Target: flagellar FliJ protein from a Planctomycetaceae bacterium.

Target sequence: MKIPPFRLQAPLRYRSHQRDLVRGFLAEALAELNRCQLEVERLERDKELALEDLVQATRPGSLNVDHAVTQRIHIGQLKSMILDAERLVHLAEDQVDLCRRALVLADQKVKSLENLEEQDRIAFIQKQEQKESREREDNWLSINAFQR

Starting minibinder, 66 residues: EKERLIKFFIKMVKFILKFMDDDDEDSIELAKEFRKILERYSPNDDNDPLKKEVRDVAKEVKKKVE

Predicted starting complex, target first:
């Protein structure tokens, strides 16, 4: 038995494609967030190493004034860079949030059309059952009237 | 870094605006959030071409919300 094509099939394909593209944007946003988070981690490790080096440069009997000054300047630069990198993490987080919210909307639009498709399928099946029931009754009545 | 994030954000906003042809309240609210974030992170330098792009996209969002 042939079920007719869903009359909104083209809009359904279009909305499904849009949902797939939004998923792609979300994946890109998540990758960017991870990249930003890794940069903060890298800068924090660099700062930890610079702090350890400063401790060695300022030990009694081992004092290296030029190196200690250089490392204090470097640590200050790293602190500033970490603050900037953390701001970028927040921007990337906002991006991910907005992509997720866009995906919810895209999914709702697809689900709405899928619900209509299911309703059409059910209605068609019910109509066929009613038509077939009437045809069986008509055939029965025709046979009985013809015989006497 | 910031420039790359802003450019990706602009691209995504433009795509979402085409997608949000409906007047539903959720789409309008999302568009307002996009505009808010774009304006918040707009470059301060008037000569930066990204500032113009952010302004143009924010105007598009405002039109959709209206």
């Amino acid at each position: 038995m042939k079920i007719p094509p869903f009359r909104l099939q083209a809009p359904l394909r279009y909305r499904s494609h849009q949902r797939d593209l939004v998923r792609g944007f979300l994946a890109e946003a998540l990758a960017e967030l991870n990249r930003c988070q890794l940069e903060v981690e890298r800068l924090e490790r660099d700062k930890e190493l610079a702090l350890e080096d400063l401790v060695q440069a300022t030990r009694p009997g081992s004092l290296n004034v030029d190196h200690a000054v250089t490392q204090r300047i470097h640590i200050g630069q790293l602190k500033s860079m970490i603050l900037d990198a953390e701001r970028l993490v927040h921007l990337a987080e906002d991006q991910v949030d907005l992509c997720r919210r866009a995906l919810v909307l895209a999914d709702q639009k697809v689900k709405s059309l899928e619900n209509l498709e299911e309703q059409d399928r059910i209605a068609f099946i019910q109509k066929q059952e009613q038509k077939e029931s009437r045809e069986r009754e008509d055939n029965w009545l025709s046979i009985n009237a013809f015989q006497r | 870094e910031k420039e790359r994030l802003i450019k990706f954000f602009i691209k995504m906003v433009k795509f979402i605006l085409k997608f949000m042809d409906d007047d539903d309240e959720d789409s309008i609210e999302l568009a307002k959030e996009f505009r808010k974030i774009l304006e918040r992170y707009s470059p301060n330098d008037d000569n930066d071409p990204l500032k113009k792009e952010v302004r143009d996209v924010a105007k598009e969002v405002k039109k959709k919300v209206e």

All structures and changes in binding reported here were predicted, not measured.

Step 1 tried K11R in the binder's first helix, where K11 lay against target F25 and formed a salt bridge with target E28. Predicted affinity for the target: maintained. Arginine made the same contacts, so either long, positive side chain seemed to serve. The starting design remained the current lead.

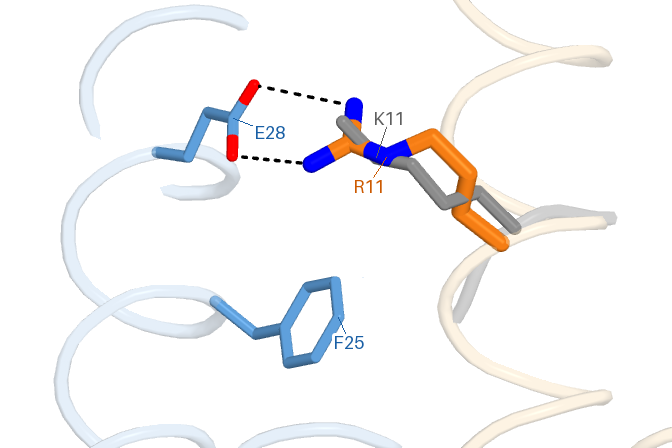
K11R beside target F25 and E28, with the old side chain in gray, the new one in orange and target residues in blue. Each close-up shows one of several predicted models, with close polar atoms joined by dashes; the discussion ignores those that don't recur across predictions.

Step 2 combined F8L/S27E/F34A. In the first helix, F8 touched target F25, E28, A29 and Q95; in the second, S27 grazed target L105 and F34 rested on target L98. The variant was predicted to gain affinity and became the current lead. L8 kept only target E28, A34 still reached target L98, and E27 formed a salt bridge with target K109 as binder D24 lost its own. Binder Y41 also gained a hydrogen bond to target D94. The new charge pair or an easier fit with less aromatic bulk may have helped, but no mutation was tested alone.

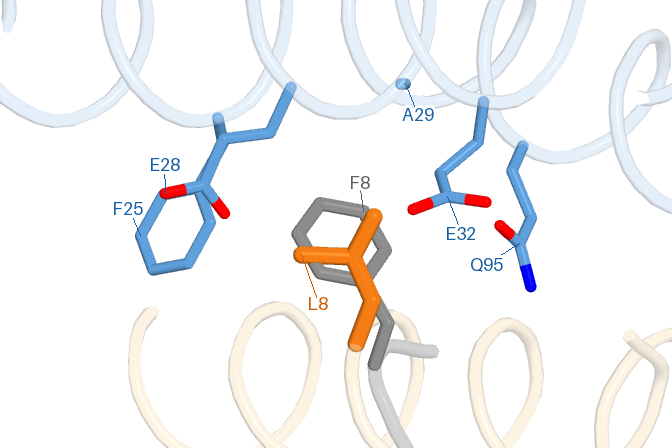
F8L with target F25, E28, A29, E32 and Q95.

Step 3 made R40G in the second helix, where R40 had a salt bridge with target D94. Modelled binding was preserved, and the current lead stood. Glycine made no lasting contact, but binder E33 paired with target R101, which may have offset the loss despite also lying near the like-charged target D97.

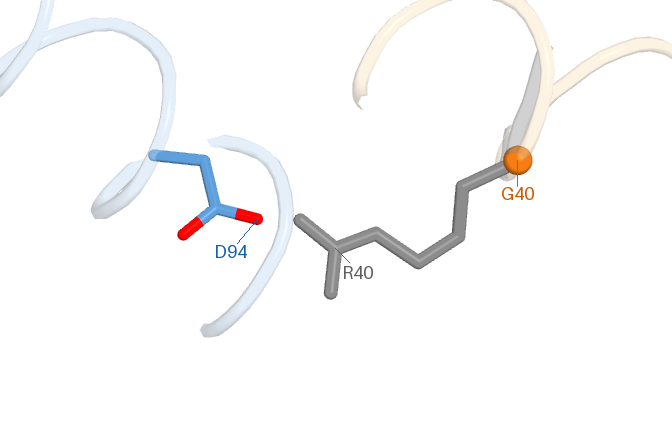
R40G with target D94.

Step 4 introduced D26F early in the second helix, where D26 leaned on target L105. The variant was expected to bind less strongly and was dropped. F26 still touched target L105, but binder L30 lost its contact there, and binder D21 lost a salt bridge with target K109. The bulky ring may have displaced its neighbours.

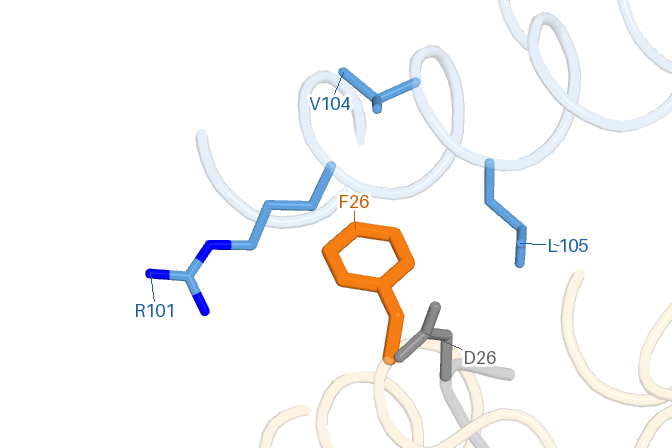
D26F with target R101, V104 and L105.

Step 5 logged F9M/K11R in the first helix. F9 touched target Q95 and L98, while K11 by now touched only target F25. Predicted affinity: improved, and both mutations were carried forward. M9 kept the same partners, R11 restored the salt bridge with target E28, and binder L8 reached target F25. K11R had been neutral in step 1, which might point to a better fit by flexible methionine. Lysine had still held the bridge in that earlier design, however, so either mutation could have contributed here.

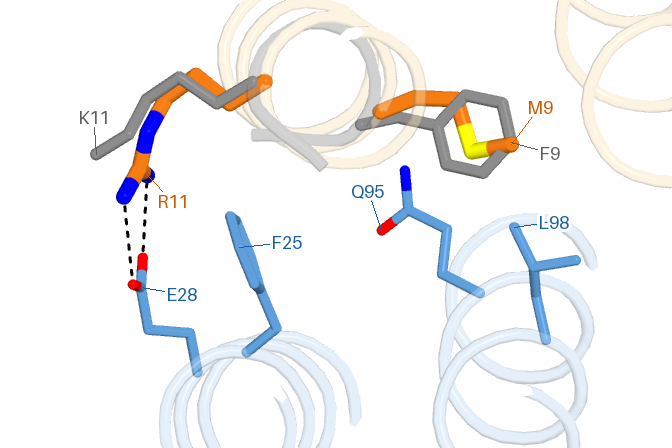
F9M/K11R with target F25, E28, Q95 and L98.

Step 6 paired R11H/F19W. R11 contacted target F25 and E28. F19, at the end of the first helix, touched target Q18, A106 and K109, with a backbone hydrogen bond to the last. The variant was predicted to keep the affinity of the current lead and was not adopted. H11 stayed on target F25 but lost the salt bridge, while W19 exchanged target A106 for A102 and L105. A loss at one site could have masked a gain at the other.

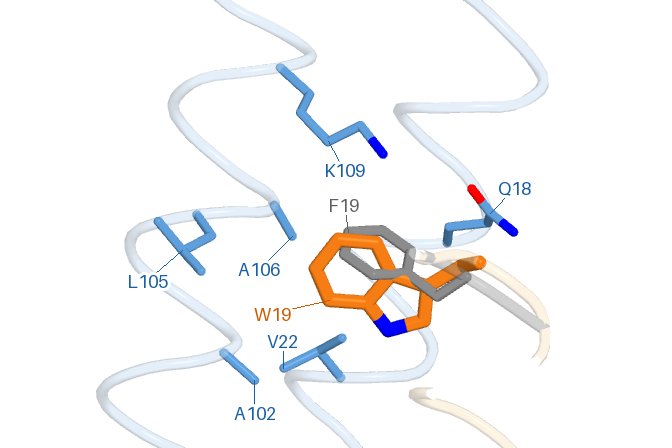
F19W with target Q18, V22, A102, L105, A106 and K109.

Step 7 took F19W alone, again replacing the ring that lay against target Q18, A106 and K109. Computed binding improved, and this became the current lead. W19 kept those contacts and the backbone hydrogen bond and added target L105, suggesting that the larger ring covered this patch more fully. The variant differed from that of step 6 only at binder position 11, so arginine appeared preferable to histidine there, plausibly for its salt bridge.

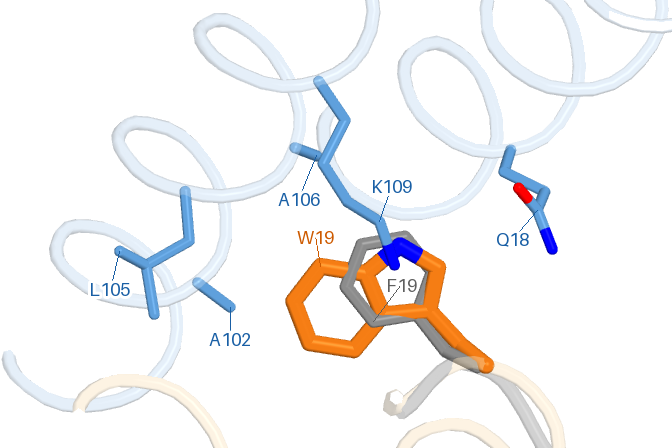
F19W with target Q18, A102, L105, A106 and K109.

Step 8 tried Y41F in the second helix, where Y41 touched target L91 and hydrogen-bonded to target D94. The variant was expected to bind about as strongly, so tyrosine stayed. Without the hydroxyl, F41 lost the hydrogen bond but touched target L91 and Q95, and binder I37 reached target L98. Such repacking may have compensated.

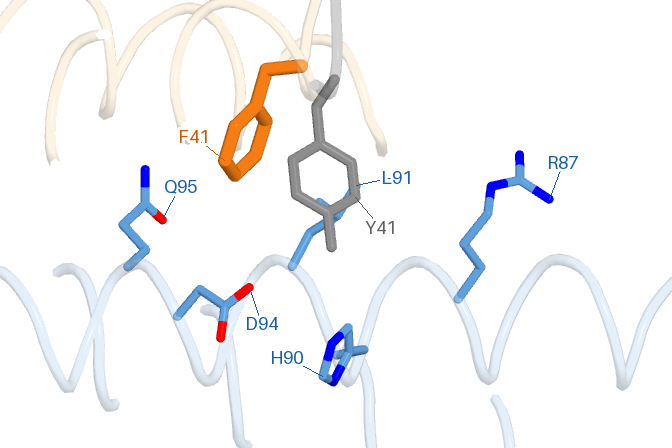
Y41F with target R87, H90, L91, D94 and Q95.

Step 9 logged E33A, at a second-helix residue that rested on target L98. Predicted affinity: maintained, with no change of lead. A33 only brushed target L98 and R101, and binder W19 lost its backbone hydrogen bond. Binder I37 came into contact with target L98, perhaps standing in for the glutamate.

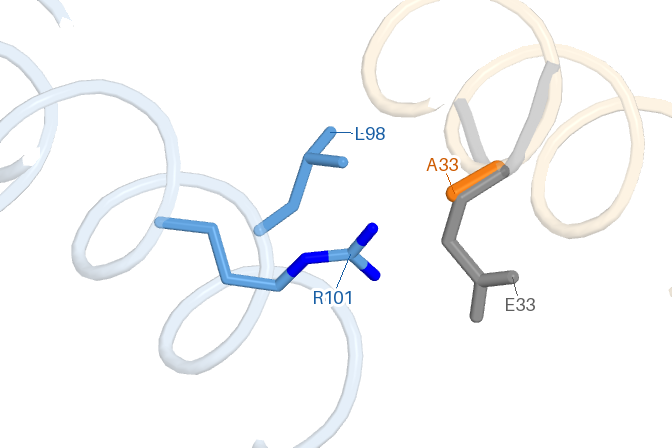
E33A with target L98 and R101.

Step 10 made E27D, shortening a side chain that both lay against target K109 and formed a salt bridge with it. The variant was predicted to keep the same affinity and was not taken up. D27 retained the bridge but not the packing, and target K109 lost its polar links to binder W19 and D21. A negative charge here seemed sufficient at either length.

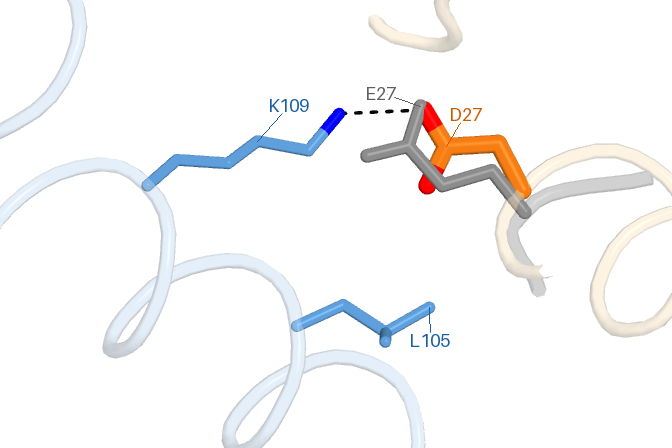
E27D with target L105 and K109.

Step 11 combined R4V/L30A. R4, in the first helix, paired with target E32 while lying near the positive target R35. L30, in the second, nestled among target L98, R101, A102 and L105. Modelled binding was impaired, and both mutations were discarded. V4 touched target E32 without a salt bridge, and A30 hardly reached the target. Lost hydrophobic packing was a plausible cause, though it could not be separated from the lost charge pair.

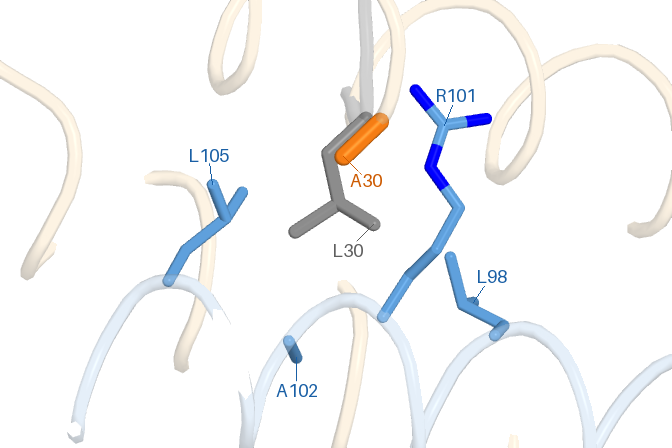
L30A with target L98, R101, A102 and L105.

Step 12 introduced L5E/D26V/L30M. L5, in the first helix, touched target E32, L88 and L91 and made a backbone hydrogen bond to target Q95. D26 touched target L105, and L30 filled its patch from target L98 to L105. The variant was expected to bind far less strongly and was dropped. E5 put a negative charge against the target leucines and near target E32, though it gained a hydrogen bond to the backbone of target A92. V26 and M30 kept most of the earlier packing, while binder D21 lost its salt bridge. Burying an acid beside another acid seemed the likeliest cost, but it was not isolated.

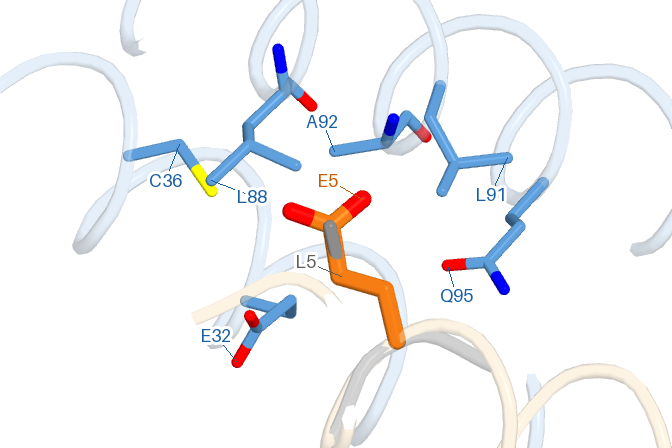
L5E with target E32, C36, L88, L91, A92 and Q95.

Step 13 logged R4W/M12E/L30Y. R4 paired with target E32, and L30 touched target L98, R101, A102 and L105. M12, midway along the first helix, sat among target F25, Q95, L98 and C99. Predicted affinity: worsened, so the current lead was retained. W4 only grazed target E28 and E32, while Y30 kept all of leucine's partners. E12 hydrogen-bonded to target Q95 but lost target L98 and C99 and lay near the negative target E28. A charge in this largely nonpolar site may have hurt, as may the other two mutations.

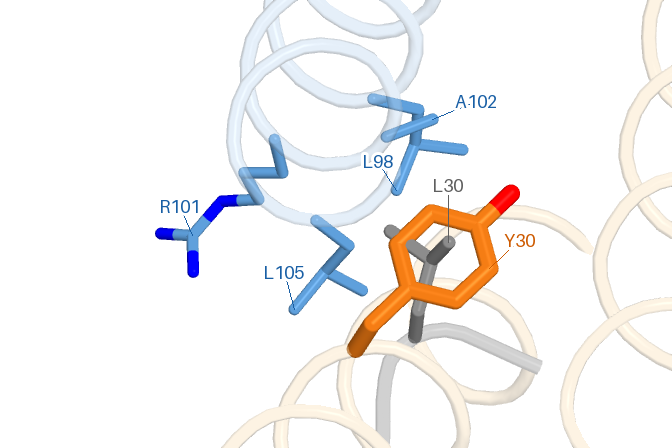
L30Y with target L98, R101, A102 and L105.

Step 14 tried M12I/D23N/Y41F. M12 touched target F25, Q95, L98 and C99, loop residue D23 had no lasting contact, and Y41 engaged target L91 and D94. The variant was predicted to match the current lead, which stayed in place. I12 kept all but target L98, N23 remained free of the target, and F41 behaved as in step 8. Position 12 appeared to tolerate another hydrophobic side chain.

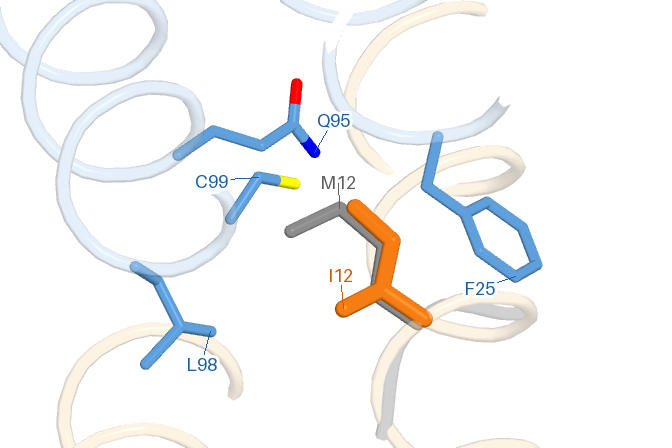
M12I with target F25, Q95, L98 and C99.

Step 15 paired M12I/W19F, changing the same methionine and the tryptophan that covered target Q18, L105, A106 and K109. Computed binding was preserved, and neither mutation was kept. I12 touched only target F25 and C99, F19 held all of tryptophan's partners, and binder I16 and I37 reached target L98. That repacking may have compensated, so the advantage of tryptophan in step 7 seemed to depend on its surroundings.

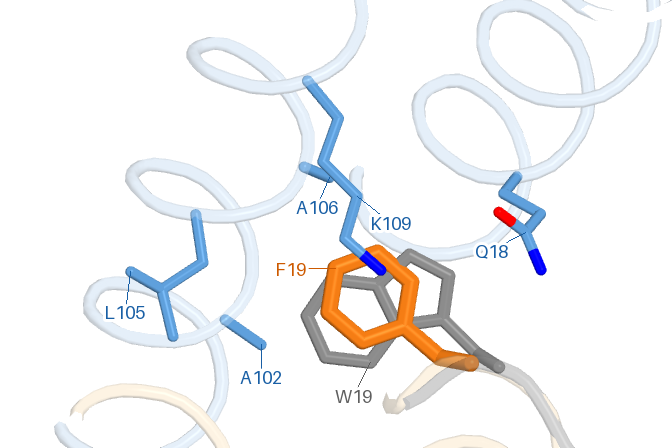
W19F with target Q18, A102, L105, A106 and K109.

Step 16 made R4S/K14R in the first helix. R4 paired with target E32 near target R35, and K14 had no stable target contact. The variant was expected to bind about as strongly, leaving the current lead unchanged. S4 hydrogen-bonded to both target E32 and R35, while R14 stayed off the interface. These bonds and the relief of charge repulsion may have balanced the lost salt bridge.

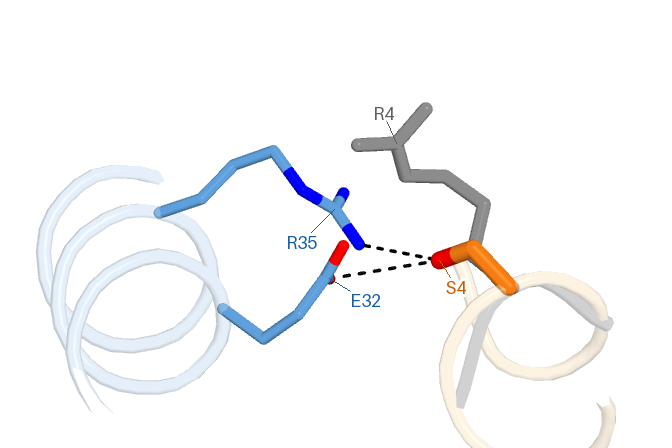
R4S with target E32 and R35.

The best design overall came from step 7 and carried F8L/F9M/K11R/F19W/S27E/F34A. It was predicted to bind far better than the start, with a confidently modelled interface.

Final sequence: EKERLIKLMIRMVKFILKWMDDDDEDEIELAKEARKILERYSPNDDNDPLKKEVRDVAKEVKKKVE

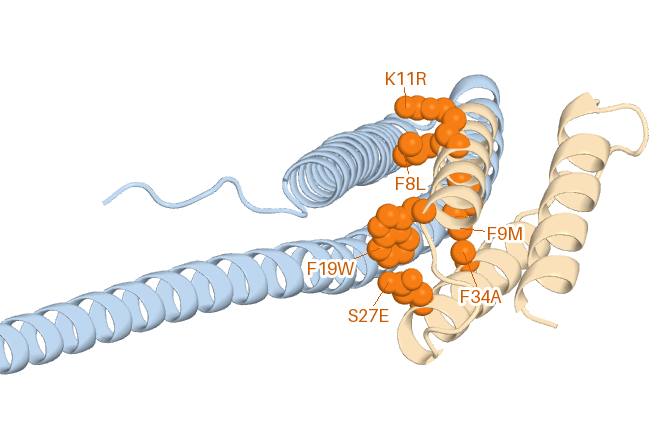
The final complex, with the target in pale blue, the binder in pale orange and side chains that differ from the start as orange spheres.

The predictions favored a hydrophobic stripe along the binder's first helix: L5 on target L88 and L91, L8, M9 and M12 around target F25, Q95 and L98, F15 on target L21, V22 and F25, and an aromatic ring at 19, tryptophan in the best design, near target L105 and K109. On the second helix, they favored a sizeable nonpolar residue at 30 against target L98, A102 and L105, while alanine sufficed at 34. Complementary charges flanked this core, with arginine at binder 11 for target E28 and an acid at binder 27 for target K109. Binder positions 4, 33, 40 and 41 each tolerated a substitution. The predictions argued against a bulky ring at binder 26 and, on the evidence of combined mutations only, against acids at 5 or 12 and alanine at 30.